# Mutational analysis of a minibinder against RsbW

## The target and its site

RsbW is a bacterial serine-protein kinase that acts as an anti-sigma factor. The site considered here was a mostly helical surface bordered by a loop, and the starting design was a helical minibinder of 84 residues. All structures and binding outcomes below were computed, and none was measured.

Target sequence: MKDEIIVPAIFENLSVIAEFLQEKIKQEHLASRKAWELLLVTDEICSHIIQFRKYDKTIDKLKIIWKAFPDMVEIIIETNGIPFNPLELNSPEDKKEEEEESLGGMGIHLVKKMVDEIKYIRTNNSNILRLKKYRRSVRNKYDK

Starting design: MKTLDEIIDKLKEFEGEVSDEVQRQIRRVLFLKDLLEDGDIDEEDYEMILSIIRAFKVIAEKEGKDELVELAEQFLEVVEARNQ

The site combined hydrophobic target residues (F11, L14, W36, L39, L40, L110 and M114) with charged ones, including R33, D43 and E44. The binder faced it with its second and third helices. Each mutant was made from, and compared with, the best design so far, termed the baseline.

## R to K at position 24

Changing R to K at position 24, in the second helix, was predicted to improve binding. The arginine had formed a salt bridge with target E44 and rested against S47, whereas the lysine only grazed target D43, E44 and S47. It kept a positive charge beside this acidic patch, but the lighter contacts did not explain the gain. This mutant became the baseline.

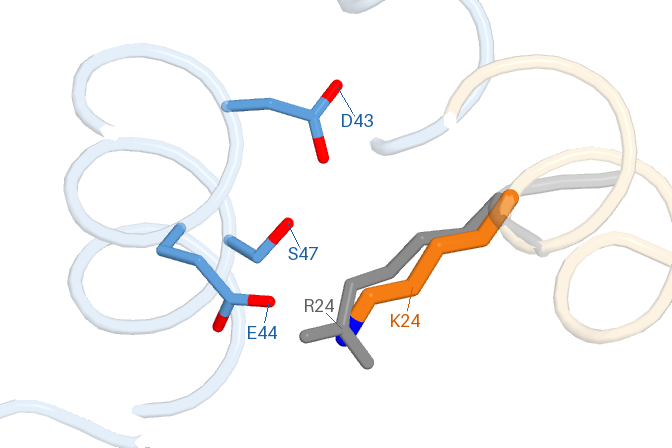
R to K at position 24 beside target D43, E44 and S47, with the old side chain in gray, the new one in orange and target residues in blue. Throughout, dashed lines are the polar contacts of just the one model drawn; the description keeps to bonds found in a majority of the models.

## R to I at position 28

Predicted affinity decreased sharply with R to I at position 28, also in the second helix. The arginine had lain against target L40 and M106 and paired with E44. Isoleucine retained only L40, and the binder shifted on the target. A branched, nonpolar side chain may have been a poor fit so near the acidic patch. The mutation was discarded.

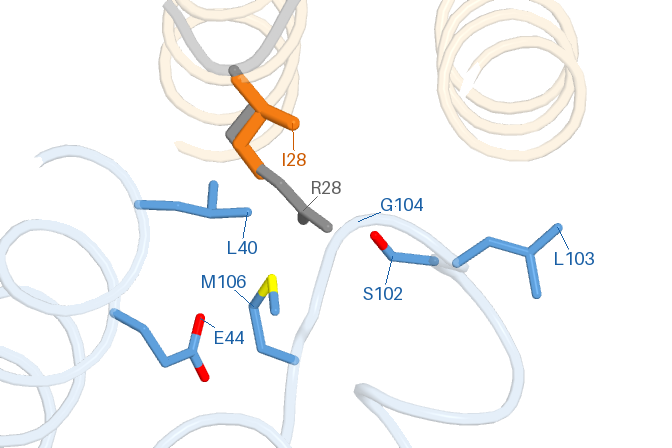
R to I at position 28, with target L40, E44 and M106.

## E to A at position 21, Q to L at position 25 and M to I at position 48

Together, E to A at position 21, Q to L at position 25 and M to I at position 48 left predicted affinity essentially unchanged. Positions 21 and 25 had no stable target contact before or after. In the third helix, M48 had reached target W36, M106, L110 and M114, while the shorter isoleucine met only W36. Binder I49 gained contact with W36, perhaps in compensation, and binder D45 no longer rested against target R33. The baseline was retained.

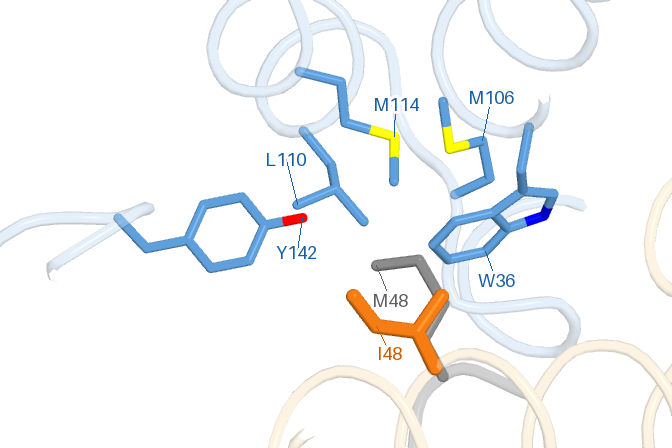
M to I at position 48, with target W36, M106, L110 and M114.

## D to S at position 20

D to S at position 20 was expected to have little effect on affinity. Both side chains lay against target F11, and serine removed a negative charge close to target E12. Any repulsion there was probably minor, or its relief was offset by weaker packing between binder D45 and target R33. The baseline kept its aspartate.

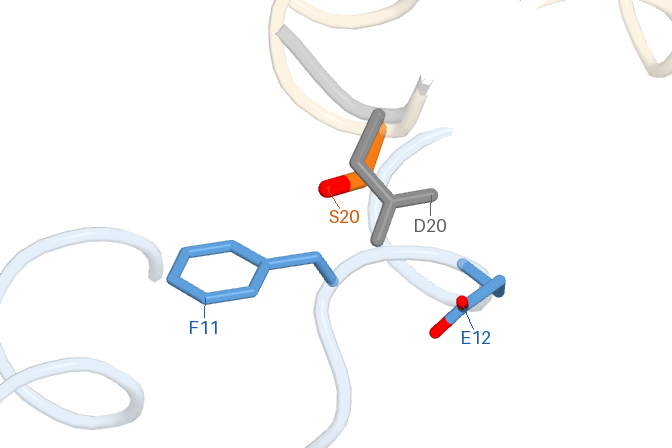
D to S at position 20, with target F11 and E12.

## L to A at position 35

L to A at position 35, late in the second helix, was predicted to impair binding severely. Leucine had covered target R33 and W36, but alanine reached only W36. Binder I49 gained contact with W36, while binder D45 came close to the like charge of target E37. The result suggested that this position needed enough bulk to span both the arginine and the tryptophan. The mutation was rejected.

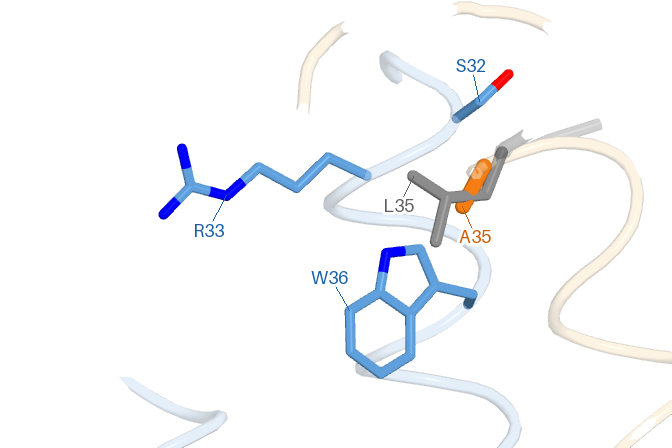
L to A at position 35, with target S32, R33 and W36.

## K to Q at position 24, D to E at position 45 and A to G at position 55

Combining K to Q at position 24, D to E at position 45 and A to G at position 55 was expected to reduce affinity. Q24 hydrogen-bonded to target S47 but offered no charge to the acidic patch. Binder E45 preserved the salt bridge to target R33, and G55 lost alanine's faint contact with target L103 and G104. Either the lost charge or glycine's tendency to destabilize helices could have been responsible. None of these mutations was kept.

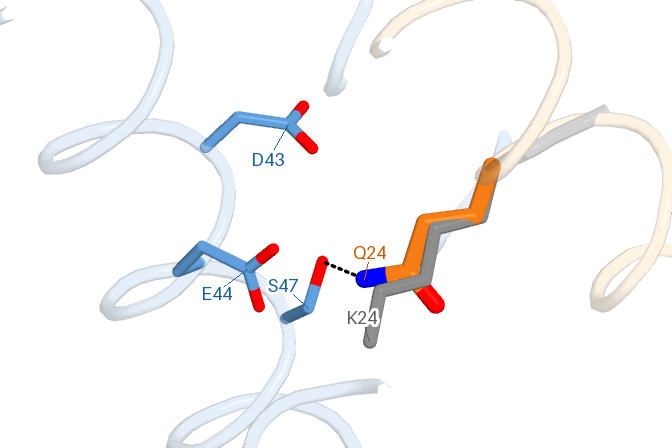
K to Q at position 24, with target D43, E44 and S47.

## I to L at position 8, R to N at position 28 and M to I at position 48

Predicted affinity increased when I to L at position 8 was combined with R to N at position 28 and M to I at position 48. Position 8, in the first helix, stayed away from the target. N28 kept target L40 while giving up M106 and the salt bridge to target E44, so the loss of those contacts alone was unlikely to explain the earlier result with isoleucine. I48 now lay against target W36, L110 and M114, and binder E44 gained a salt bridge to target K113. No single mutation could be credited, and all three entered the baseline.

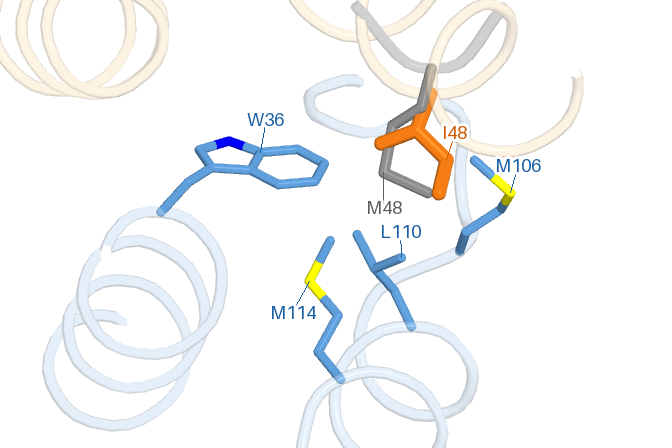
M to I at position 48, with target W36, M106, L110 and M114.

## L to Y at position 35

L to Y at position 35 was expected to enhance affinity. Tyrosine maintained leucine's contacts with target R33 and W36 and extended to S32. Binder D42 settled against R33, binder D45 met W36, and binder E44 switched its salt bridge from target K113 to R33. An aromatic ring can lie flat against arginine or tryptophan, and the series from alanine through leucine to tyrosine suggested that broader coverage helped. This mutant became the baseline.

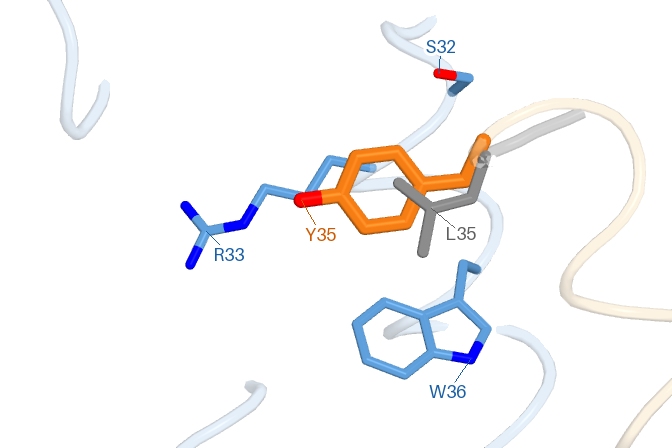
L to Y at position 35, with target S32, R33 and W36.

## E to A at position 21, Q to L at position 25 and I to M at position 49

The set of E to A at position 21, Q to L at position 25 and I to M at position 49 was predicted to impair binding. Positions 21 and 25 again made no lasting target contact. M49 still met target W36, but binder I52 lost it, and binder E44 returned from target R33 to K113. Binder K24 and N28 gained contacts with the acidic patch. Disturbed packing around W36 was a plausible cause, although the methionine was not tested alone. The baseline stood.

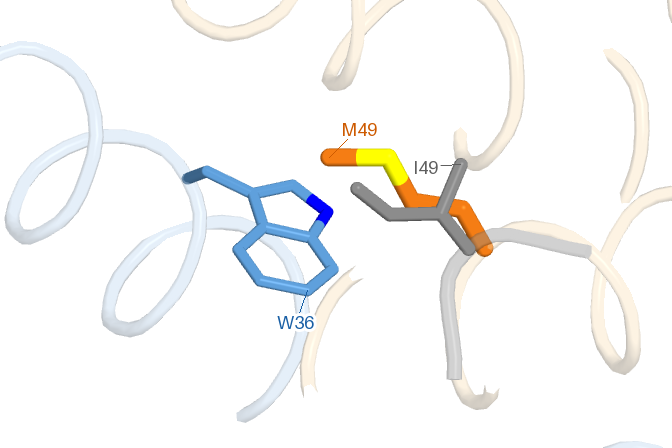
I to M at position 49, with target W36.

## D to K at position 66

Reversing a charge with D to K at position 66 made no appreciable difference to predicted affinity. Neither side chain engaged the target from this position in the fourth helix, and the mutation was not kept.

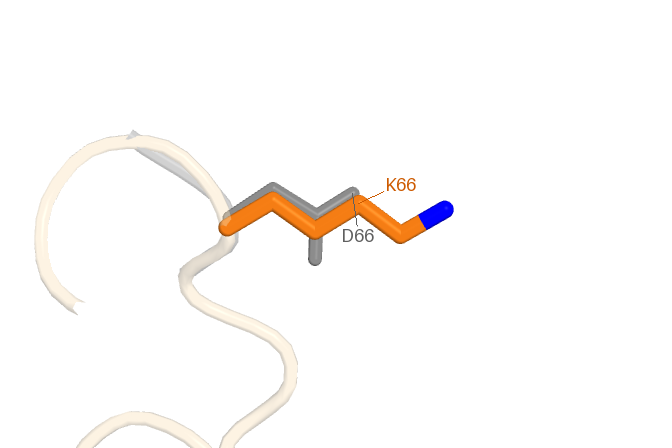
D to K at position 66, with no target residue near enough to be drawn.

## D to N at position 20

Predicted affinity held steady with D to N at position 20. Asparagine stayed against target F11 and replaced the like-charge approach to E12 with a hydrogen bond, though binder D45 moved near target E37. As with serine, removing the charge brought no net benefit, and D20 remained.

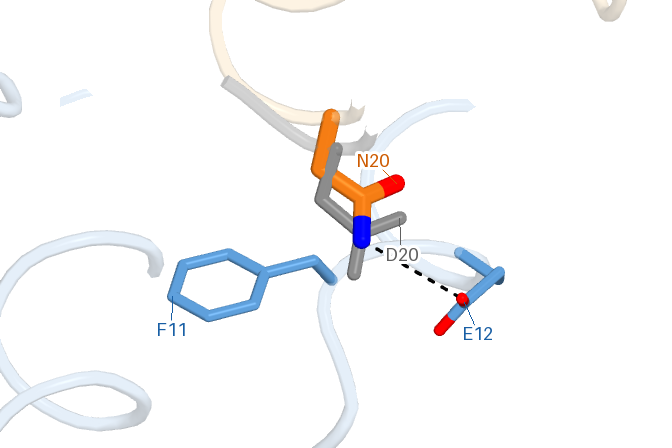
D to N at position 20, with target F11 and E12.

## A to S at position 55

A to S at position 55, in the third helix, was predicted neither to improve nor to impair binding. Alanine had brushed target E101, L103 and G104, whereas serine hydrogen-bonded to the backbone of L103. A bond at the edge of the site may only have replaced one to water. Alanine was retained.

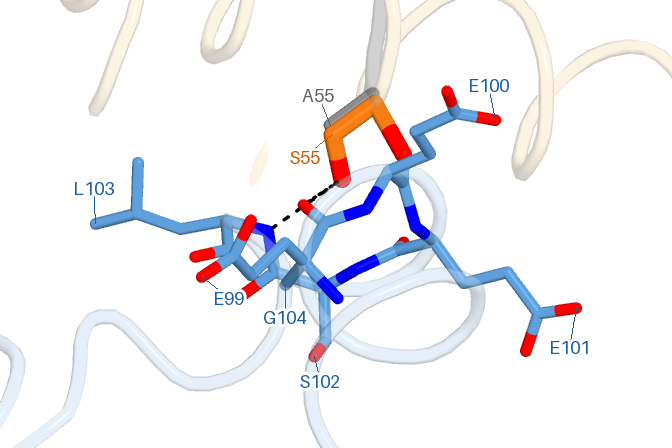
A to S at position 55, with target E101, L103 and G104.

## I to Q at position 59

With I to Q at position 59, expected affinity was about the same. Neither residue made stable target contact from this point farther along the third helix, so the added polarity apparently mattered little. The baseline was unchanged.

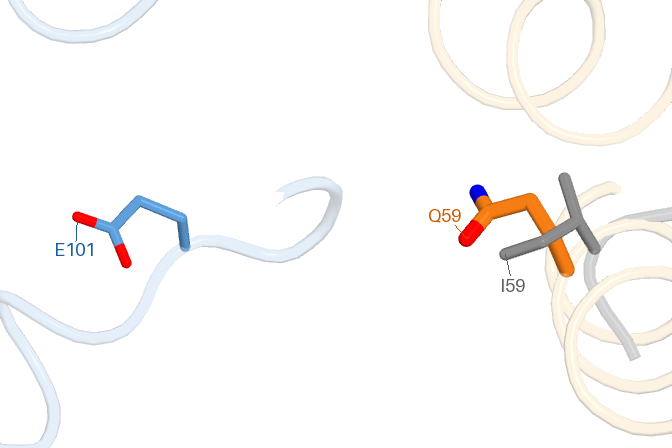
I to Q at position 59, with target E101.

## E to N at position 43

E to N at position 43 had a negligible effect on predicted binding. This third-helix position did not engage the target in either form. Its neighbor, binder E44, lost the salt bridge to target R33, which suggested that this pairing was dispensable. The mutation was set aside.

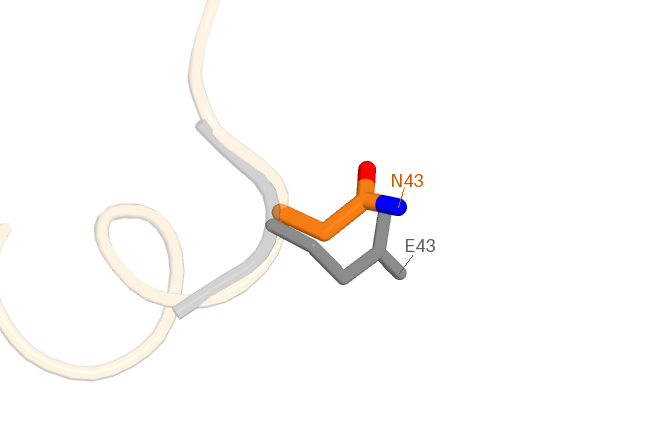
E to N at position 43, with no target residue near enough to be drawn.

## D to Y at position 20, D to N at position 34 and I to M at position 49

Introducing D to Y at position 20, D to N at position 34 and I to M at position 49 was expected to reduce affinity greatly. Y20 reached target L14 as well as F11, position 34 traded a faint contact with target S32 for W36, and M49 lost W36. The binder shifted, separating its R27 from target L14 and its F31 from target A18 and D43, although binder K24 and N28 made new contacts with the acidic patch. The bulky tyrosine may have displaced the second helix, but the other mutations could also have contributed. All were discarded.

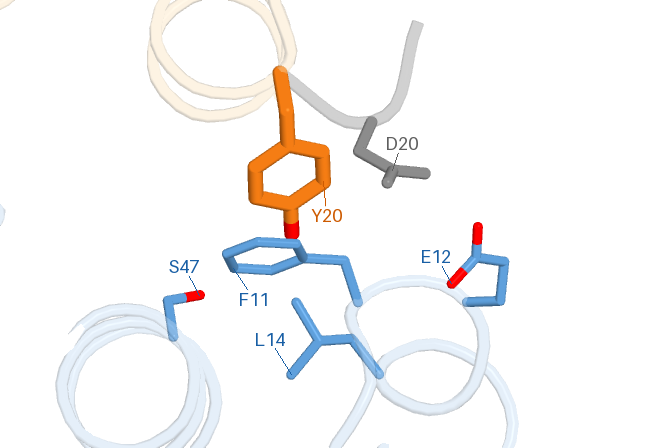
D to Y at position 20, with target F11, E12 and L14.

## D to W at position 42

D to W at position 42, in the loop between the second and third helices, left expected affinity much as it was. Tryptophan still lay against target R33, but the salt bridges to it from this position and from binder E44 disappeared. Contact with the large ring may have made up the difference. D42 was retained.

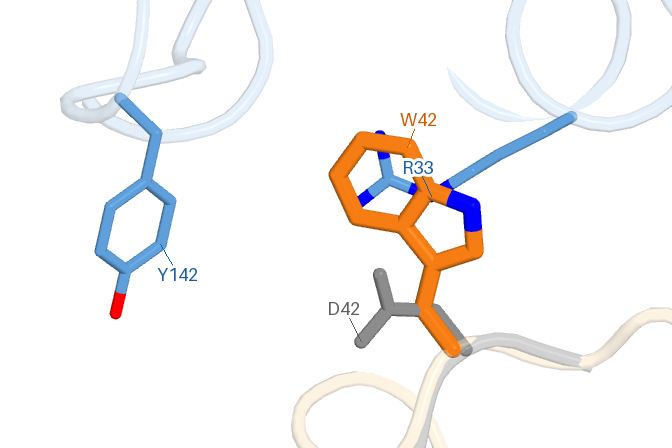
D to W at position 42, with target R33 and Y142.

## I to E at position 59

Predicted affinity hardly moved with I to E at position 59. Like isoleucine and glutamine, glutamate formed no persistent target contact. Elsewhere, binder K24 lost its salt bridge to target D43 without evident cost. The mutation was not adopted.

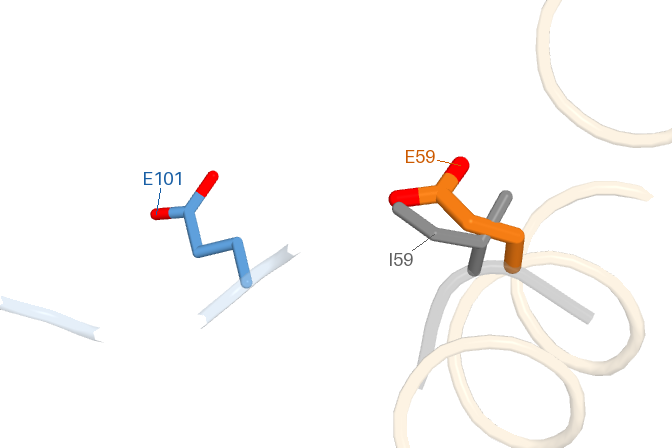
I to E at position 59, with target E101.

## N to Q at position 28

N to Q at position 28 was expected to leave affinity similar. The longer amide kept target L40, lost L103 and hydrogen-bonded to target D43 and E44, while binder K24 lost its salt bridge to D43. These gains and losses may have balanced, and N28 stayed.

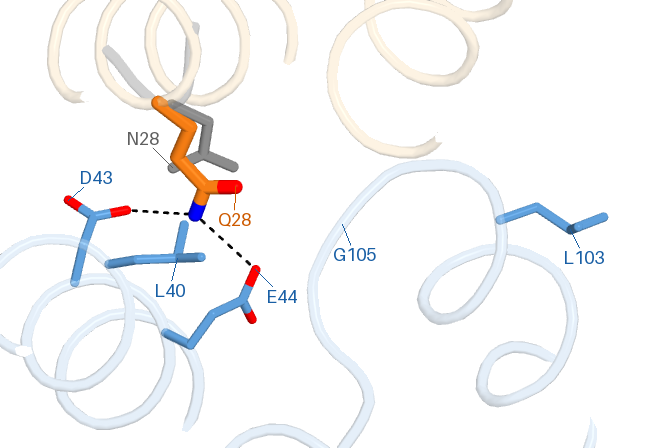
N to Q at position 28, with target L40, D43, E44 and L103.

## The final design

The best design was the baseline established by L to Y at position 35. It also carried I to L at position 8, R to K at position 24, R to N at position 28 and M to I at position 48. Its interface was modelled with confidence, and it was predicted to bind far better than the starting design.

Final design: MKTLDEILDKLKEFEGEVSDEVQKQIRNVLFLKDYLEDGDIDEEDYEIILSIIRAFKVIAEKEGKDELVELAEQFLEVVEARNQ

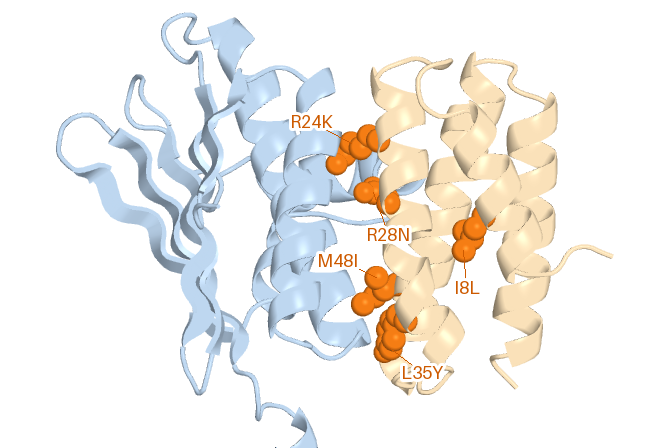
The final complex, with the target in pale blue, the binder in pale orange and side chains that differ from the start as orange spheres.

## What RsbW wanted from a binder

The predictions favored a hydrophobic surface around target W36 and L40, supplied by binder F31, L32, Y35, I48, I49 and I52, although F31, L32 and I52 were never varied. Position 35 gave the clearest preference, for a large aromatic side chain spanning target S32, R33 and W36.

Opposite target D43 and E44, the predictions favored lysine over arginine at position 24, where it paired with both acids in the final model, alongside the untested R27. Position 28 suited a polar side chain, with asparagine and glutamine performing alike. Binder D42, E44 and D45 surrounded target R33, but the salt bridges from the first two appeared expendable. Small polar residues were interchangeable at position 20, and the mutations tried at positions 43, 59 and 66 mattered little.

The predictions argued most clearly against alanine at position 35 and isoleucine at position 28. Tyrosine at position 20, asparagine at 34, methionine at 49, glutamine at 24, glutamate at 45 and glycine at 55 also warranted caution, though each appeared only in combination with other mutations. Added hydrogen bonds brought no predicted gain on their own, and the favored designs preserved the binder's placement while covering the surface around target R33 and W36.